# Design review of a nanobody against Desulfohalobiaceae thioredoxin

Target thioredoxin sequence: MRTGEHGAEIKDLIASGVTLLDFSASWCGPCKAVEPVIEQLSQSYAGKAVIKKIDIDQHRDLAVQMGIQSVPTLIVFKDGQEKKRLIGAQSKDALQKALDAALS

Starting nanobody (VHH) sequence: QVQLQESGGGLVQPGGSLRLSCAASGSPISGNVAGWYRQAPGKQREPVAISPSVGNLKYAEPVKGRFTISRDNAQNKVYLQMNSLKPEDTAVYYCWLYVEATGRISWGQGTQVTVSS

Structure prediction before any mutation:
Amino acid sequence: MRTGEHGAEIKDLIASGVTLLDFSASWCGPCKAVEPVIEQLSQSYAGKAVIKKIDIDQHRDLAVQMGIQSVPTLIVFKDGQEKKRLIGAQSKDALQKALDAALS
Amino acid sequence: QVQLQESGGGLVQPGGSLRLSCAASGSPISGNVAGWYRQAPGKQREPVAISPSVGNLKYAEPVKGRFTISRDNAQNKVYLQMNSLKPEDTAVYYCWLYVEATGRISWGQGTQVTVSS
Repeated sequence: MRTGEHGAEIKDLIASGVTLLDFSASWCGPCKAVEPVIEQLSQSYAGKAVIKKIDIDQHRDLAVQMGIQSVPTLIVFKDGQEKKRLIGAQSKDALQKALDAALS
Repeated sequence: QVQLQESGGGLVQPGGSLRLSCAASGSPISGNVAGWYRQAPGKQREPVAISPSVGNLKYAEPVKGRFTISRDNAQNKVYLQMNSLKPEDTAVYYCWLYVEATGRISWGQGTQVTVSS
């Protein structure tokens, strides 16, 4: 693990298990609507999936690497493989379905 | 589709000034979020300045008081006025635009700024 390298940390994070990345920005109004849903899912999926918010201003190179062209964009990974990409603000139900599909 | 073209970079002595320009096409800048980021050799890209659709302009700490972001909505351009330049400001500078209606982000190709004595 490279200390101080944000992209390297995230690549390790998604390499195994189920991970939800929430690409967002502080200047993104619709991203604010997703924040409480992300917090709820982090609690209810503790031990089952890793859920992490990615600020594209702090992780610009990762956002380019992942092909992020809009925010919010939410991506579910399983064992390093992208399983679902959800564009725009998402309901809790939509994100739960995506996470549960990757966990099954 | 949105296209962004930066210009105004170059070589300048420490203490000097440059004005970067970013011409946008395919979407108005009015009503949207625009900004600048930079990438110095061997470093990750970092934010420089943000002009949000509503609210106050935002600046990265190293450039506060020296750089000013502004817009010309009629010409559809975003500017970065850079004063009191230092060698550590040497980087490729990129503009970007976030279109509120679509949620899409566009990035420019960059313009080189070199501050050297």

The site on the target comprised the stretch Trp27, Cys28, Gly29 and Pro30, the loop from Gln69 to Pro72, the segment from Ile87 to Ala89, and a largely charged patch of Ile56, Asp57, Arg60 and Asp61. Residues are numbered sequentially along each chain, not by an antibody scheme.

All structures and binding outcomes were computed, and none was measured.

## 1. G103W

With G103W, predicted affinity rose sharply over the starting design. In the binder's CDR3, Gly103 had offered only a main-chain hydrogen bond to target Val71. Tryptophan kept that bond and reached target Pro30, Ile87 and Gly88, probably burying nonpolar surface that glycine left open. In the framework, Arg45 lost its salt bridge to target Asp61, while Gln44 gained a hydrogen bond there. The variant became the running best.

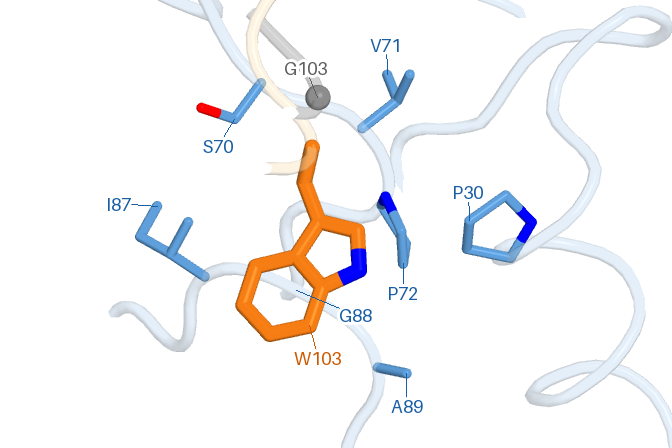
G103W near target Pro30, Val71, Ile87 and Gly88, with the old side chain gray, the new one orange and target residues blue. Each close-up shows one of several predicted models, with close polar atoms joined by dashes; the text follows the consensus of the predictions, so the two can differ.

## 2. I105S

Predicted affinity after I105S stood far below that of the running best. Ile105 in CDR3 had rested against target Trp27 and Gln69, pairing its backbone with the latter. Serine held no lasting contact, and binder Trp103 lost its bond to target Val71. A bulky side chain here seemed to keep the two backbones together.

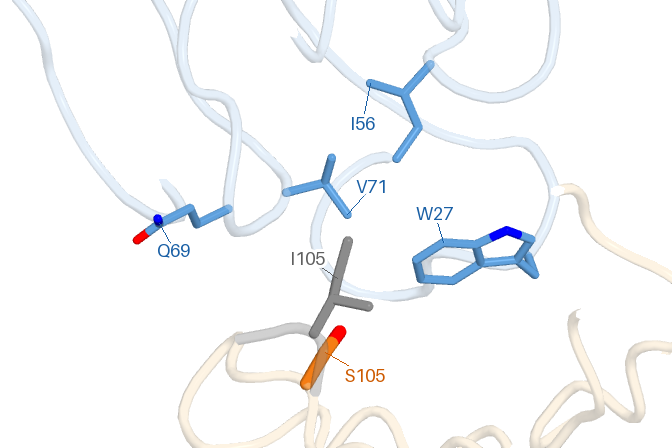
I105S beside target Trp27, Ile56, Gln69 and Val71.

## 3. Y98L

Y98L greatly lowered the binder's predicted affinity. Tyr98 in CDR3 had touched target Trp27, Cys28, Pro30 and Val71 and hydrogen-bonded to the Val71 backbone. With leucine, the nanobody could not be placed reliably, suggesting that hydrophobicity alone could not replace the ring and its hydroxyl.

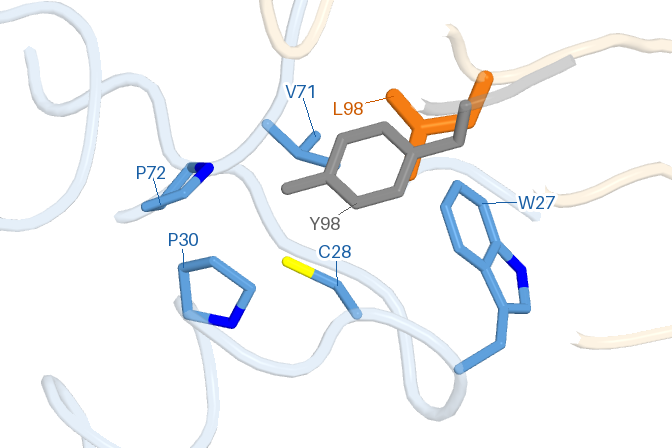
Y98L among target Trp27, Cys28, Pro30 and Val71.

## 4. Y98T

With Y98T, affinity was expected to fall steeply. Again no dependable binding arrangement emerged. Threonine has a hydroxyl, but was probably too short to reach the target's Val71 backbone or cover the surface around it.

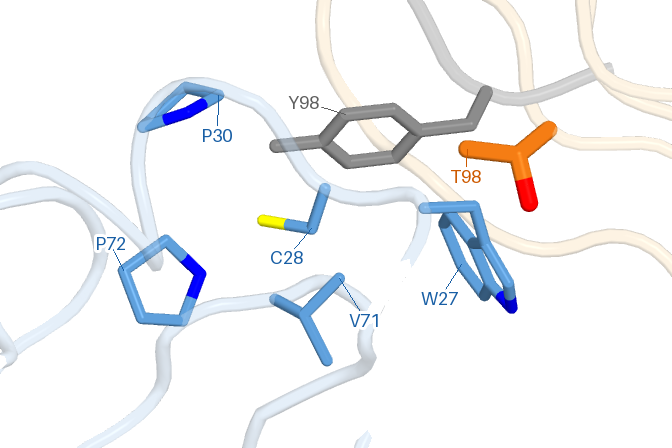
Y98T with target Trp27, Pro30, Val71 and Pro72.

## 5. V33P+R104Y

Computed affinity after V33P+R104Y stood above that of the running best. In CDR1, proline lay against target Trp27 as valine had. In CDR3, Arg104 had only grazed target Gln69 and Ser70, whereas tyrosine settled against Gln69. That closer fit or a stiffer CDR1 may have helped, but this variant could not separate them. Both substitutions were carried forward.

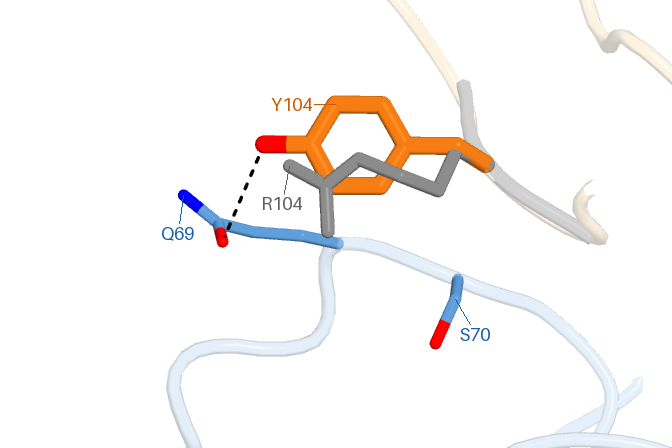
R104Y next to target Gln69 and Ser70.

## 6. W103G+Y104R

W103G+Y104R cut modelled affinity severely. Restoring these starting residues preserved the main-chain bond to target Val71, but gave up the tryptophan's hold on Pro30, Ile87 and Gly88 and loosened the contact with Gln69. Binder Glu100 also left target Pro30. Either reversion could have contributed.

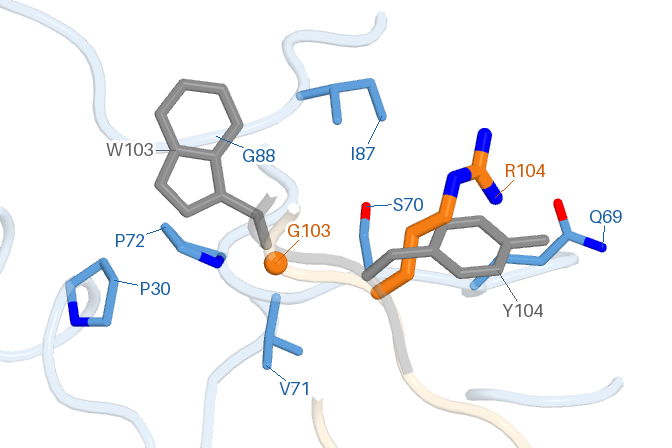
W103G+Y104R near target Pro30, Gln69, Val71 and Ile87.

## 7. E100D

With E100D, predicted affinity decreased. Both acids at this CDR3 position touched target Pro30, so the contacts did not explain why the shorter one fared worse.

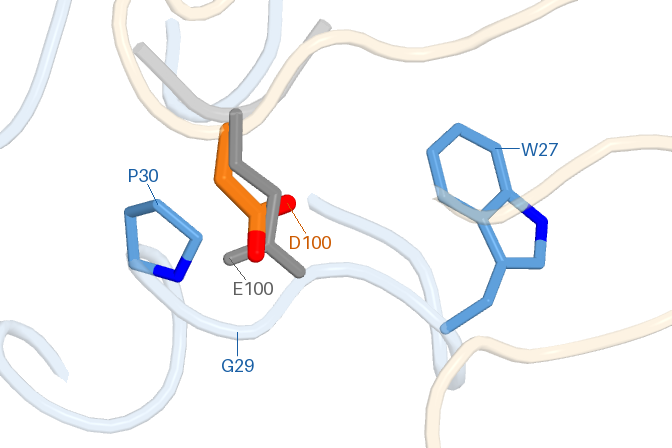
E100D beside target Trp27, Gly29 and Pro30.

## 8. Y98R

Modelled affinity after Y98R stood far below that of the running best. Arginine found no stable partner on the target, and the nanobody adopted a different pose. A flexible, charged side chain appeared ill suited to the mostly nonpolar surface that tyrosine had covered.

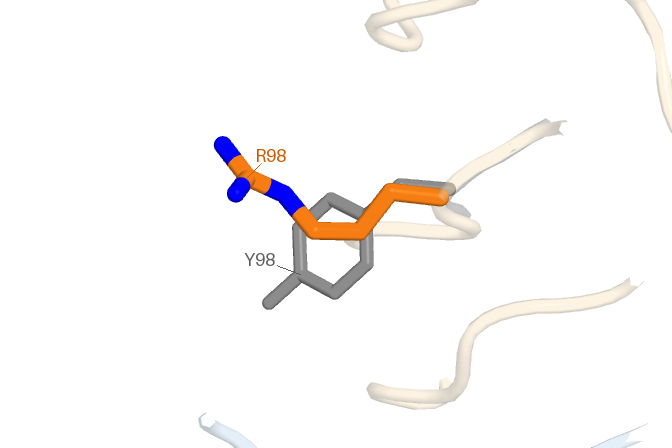
Y98R with the old binder laid onto the new pose and no target residue close enough to draw.

## 9. E100Y+W103V

E100Y+W103V strongly reduced computed affinity. Tyr100 touched target Gly29 as well as Pro30, but Val103 retained only the main-chain bond to target Val71, and binder Tyr98 slipped off target Cys28. Losing the tryptophan's reach was a plausible cause, though neither substitution was tested alone.

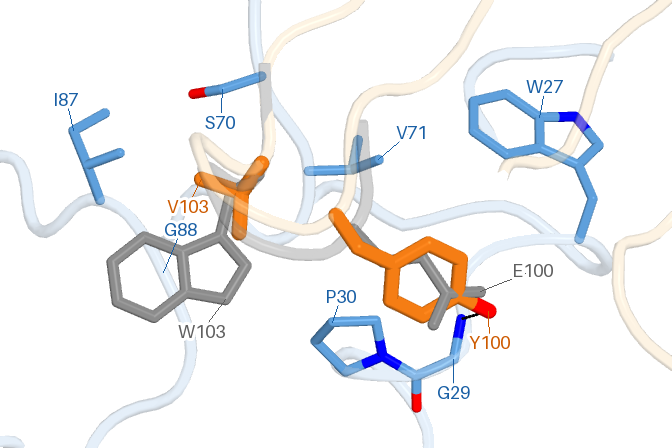
E100Y+W103V near target Gly29, Pro30, Val71 and Ile87.

## 10. W103V+I105L

With W103V+I105L, expected affinity dropped sharply. Val103 made just a backbone hydrogen bond to target Ser70, and Leu105 leaned on target Trp27 and Ser70. The main-chain pairing with target Val71 and Gln69 disappeared, as did binder Tyr104's contact with Gln69. Both replacements were hydrophobic, so shape probably mattered too.

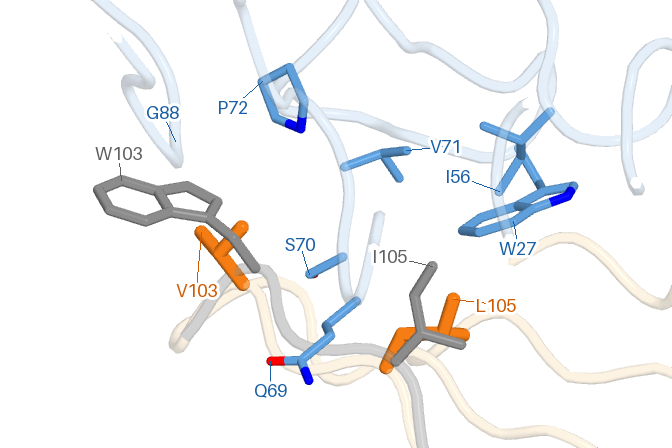
W103V+I105L alongside target Trp27, Gln69, Ser70 and Val71.

## 11. W103G

Predicted affinity after W103G alone stood far below that of the running best. The bond to target Val71 survived, but the tryptophan's side-chain contacts vanished, and binder Tyr98 and Glu100 both lost touch with target Pro30. This isolated the side chain's value and suggested that it also steadied its neighbors.

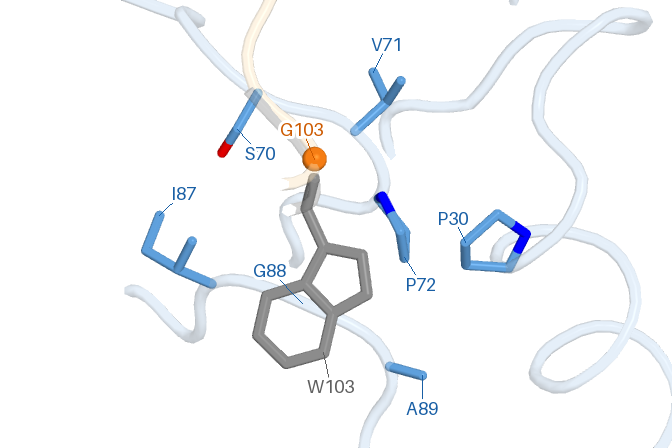
W103G facing target Pro30, Val71, Ile87 and Gly88.

## 12. W96L

W96L raised the binder's predicted affinity. Leucine kept this CDR3 position against target Trp27. Meanwhile, framework Tyr37 traded its contact with target Arg60 for one with Asp57 and gained a hydrogen bond to target Trp27. The smaller residue may have made room for that rearrangement. The variant became the running best.

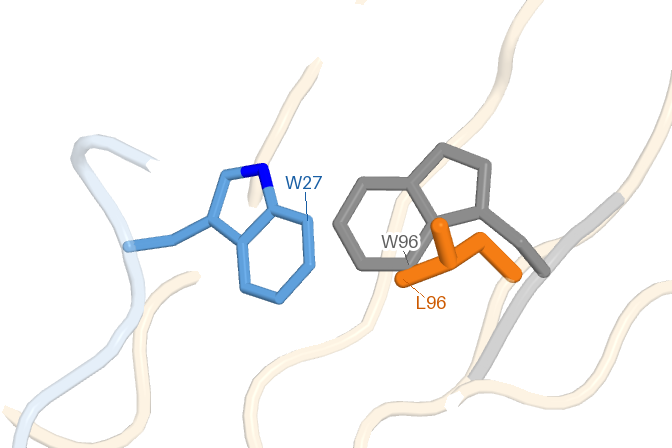
W96L beside target Trp27.

## 13. W103S+Y104Q

With W103S+Y104Q, modelled affinity decreased. Serine preserved the main-chain bond to target Val71 without covering Pro30, Ile87 or Gly88, and glutamine only brushed target Gln69, Ser70 and Ile87. Framework Trp107 also left target Arg60. Reduced nonpolar contact was a likely cause, with each substitution's share unresolved.

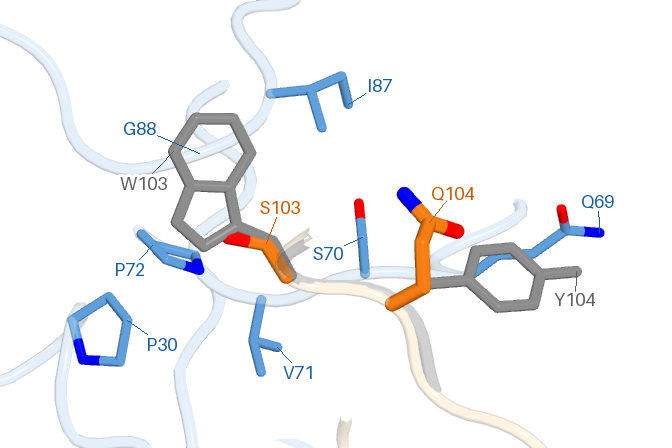
W103S+Y104Q near target Pro30, Gln69, Ser70 and Ile87.

## 14. P33V

Computed affinity after P33V stood roughly level with that of the running best. Valine met target Trp27 as proline had, while binder Tyr104 gained contact with target Ser70 and binder Trp107 lost target Arg60. This pointed to R104Y as the likelier source of the gain in variant 5, although the background had since changed. Pro33 was retained.

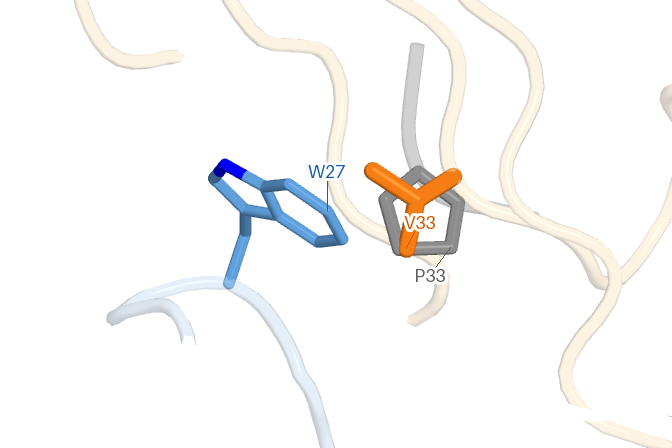
P33V against target Trp27.

## 15. Y104F

Y104F left predicted affinity essentially unchanged. Phenylalanine still lay against target Gln69, so the hydroxyl seemed dispensable. Binder Trp107 again lost target Arg60 without evident cost. Tyr104 stayed.

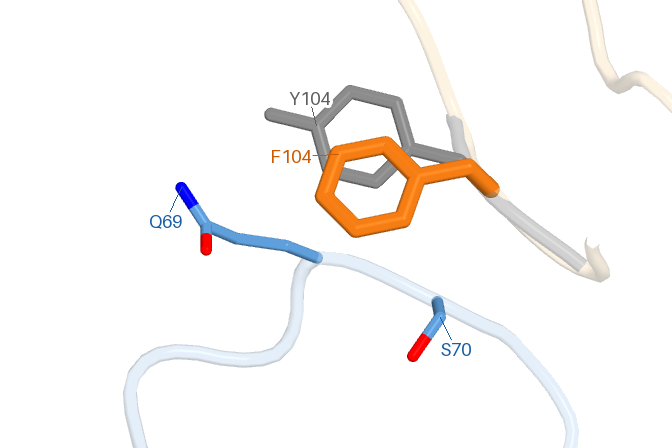
Y104F beside target Gln69 and Ser70.

## 16. L96I+I105N

With L96I+I105N, affinity was expected to fall heavily. Leu96 had touched target Trp27, and Ile105 had spanned target Trp27, Gln69, Ser70 and Val71, but the variant yielded no trustworthy pose. A small polar residue at 105 recalled I105S, though the altered branching at 96 could also have hurt.

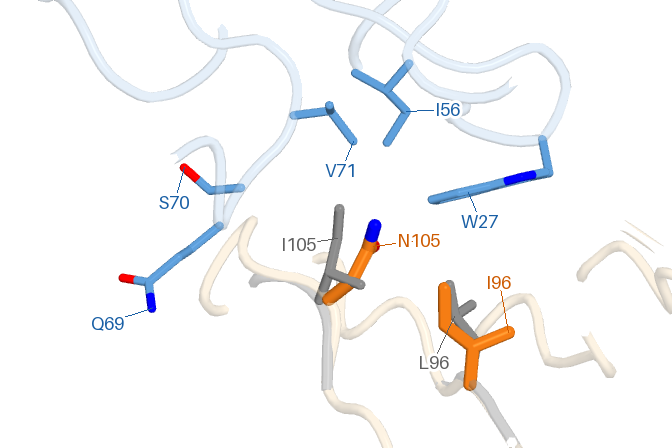
L96I+I105N laid onto the earlier design's pose, near target Trp27, Ile56, Gln69 and Val71.

## 17. W103L

Modelled affinity after W103L stood about level with that of the running best. Leucine gave up target Ile87 and Gly88 but kept the Pro30 contact and the Val71 bond. Glycine, valine and serine had all missed target Pro30, so reaching it appeared to be this side chain's main job. Trp103 was retained.

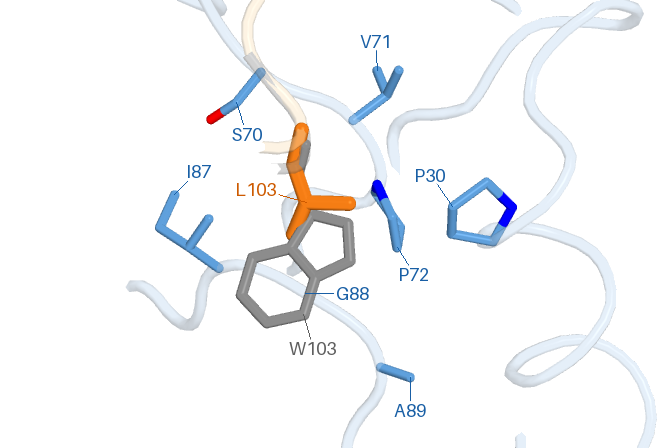
W103L near target Pro30, Val71, Ile87 and Gly88.

## 18. W103Q+I105Y

W103Q+I105Y kept computed affinity about the same. Gln103 lost target Ile87 and Gly88, still reached Pro30, and added hydrogen bonds with Ser70 and the Ala89 backbone. Tyr105 extended to target Ile56 and Ile68, bonding to the latter's backbone. Both positions kept their main-chain pairing. The cost of burying polar groups may have offset the new contacts, or one substitution may have compensated for the other. Neither was adopted.

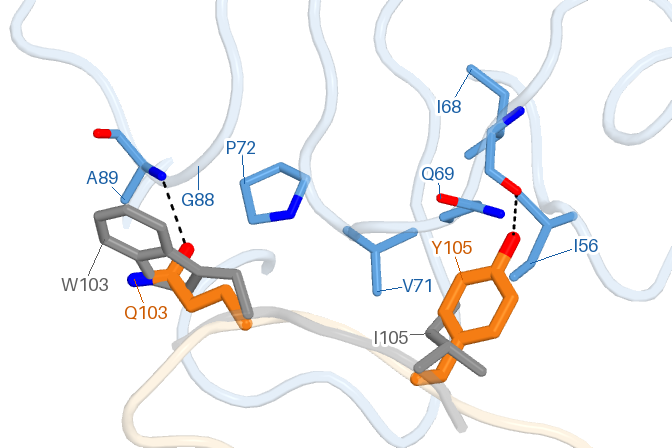
W103Q+I105Y among target Ile56, Ile68, Gln69, Val71 and Ala89.

## 19. Y104E

With Y104E, predicted affinity stayed about where it was. Glutamate only skimmed target Gln69 and Ser70, much as arginine had, so the ring's contact seemed unnecessary. The gain in variant 5 may therefore have owed more to removing arginine, for reasons the contacts did not reveal. Tyr104 remained.

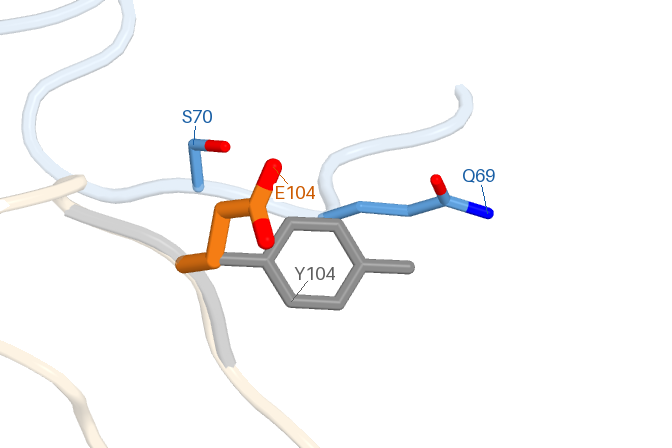
Y104E next to target Gln69 and Ser70.

## The final design

The overall best was variant 12, carrying V33P+W96L+G103W+R104Y relative to the start. Its predicted affinity was far higher than the starting nanobody's, and its interface was modelled with confidence.

Final sequence: QVQLQESGGGLVQPGGSLRLSCAASGSPISGNPAGWYRQAPGKQREPVAISPSVGNLKYAEPVKGRFTISRDNAQNKVYLQMNSLKPEDTAVYYCLLYVEATWYISWGQGTQVTVSS

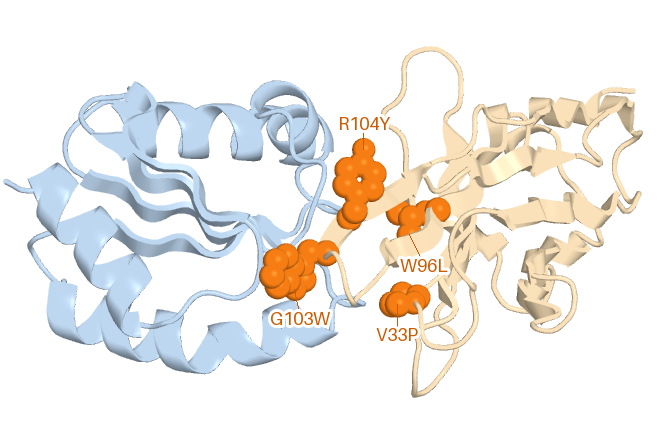
The final complex, with the target pale blue, the binder pale orange and side chains that differ from the start as orange spheres.

## What this target wants from a binder

The predictions favored a CDR3 that covered target Trp27 and Pro30 while pairing its backbone with target Gln69 and Val71. Binder positions 98, 103 and 105 carried that interface. Tyrosine was the only residue tried at 98 that sustained it. Position 103 did best with a side chain reaching target Pro30, such as tryptophan or leucine. Position 105 suited isoleucine, with tyrosine tolerated alongside Gln103.

Around this core, the predictions preferred leucine to tryptophan at binder position 96 and glutamate to aspartate at 100. Position 33 accepted proline or valine, and 104 accepted tyrosine, phenylalanine or glutamate. Framework Tyr37 supplied hydrogen bonds to target Trp27 and Asp57, and framework Gln44 to target Asp61.

The choices to avoid, on these predictions, were leucine, threonine or arginine at 98, glycine at 103 and serine at 105. Valine or serine at 103 and asparagine or leucine at 105 were also suspect, though they appeared only in paired substitutions.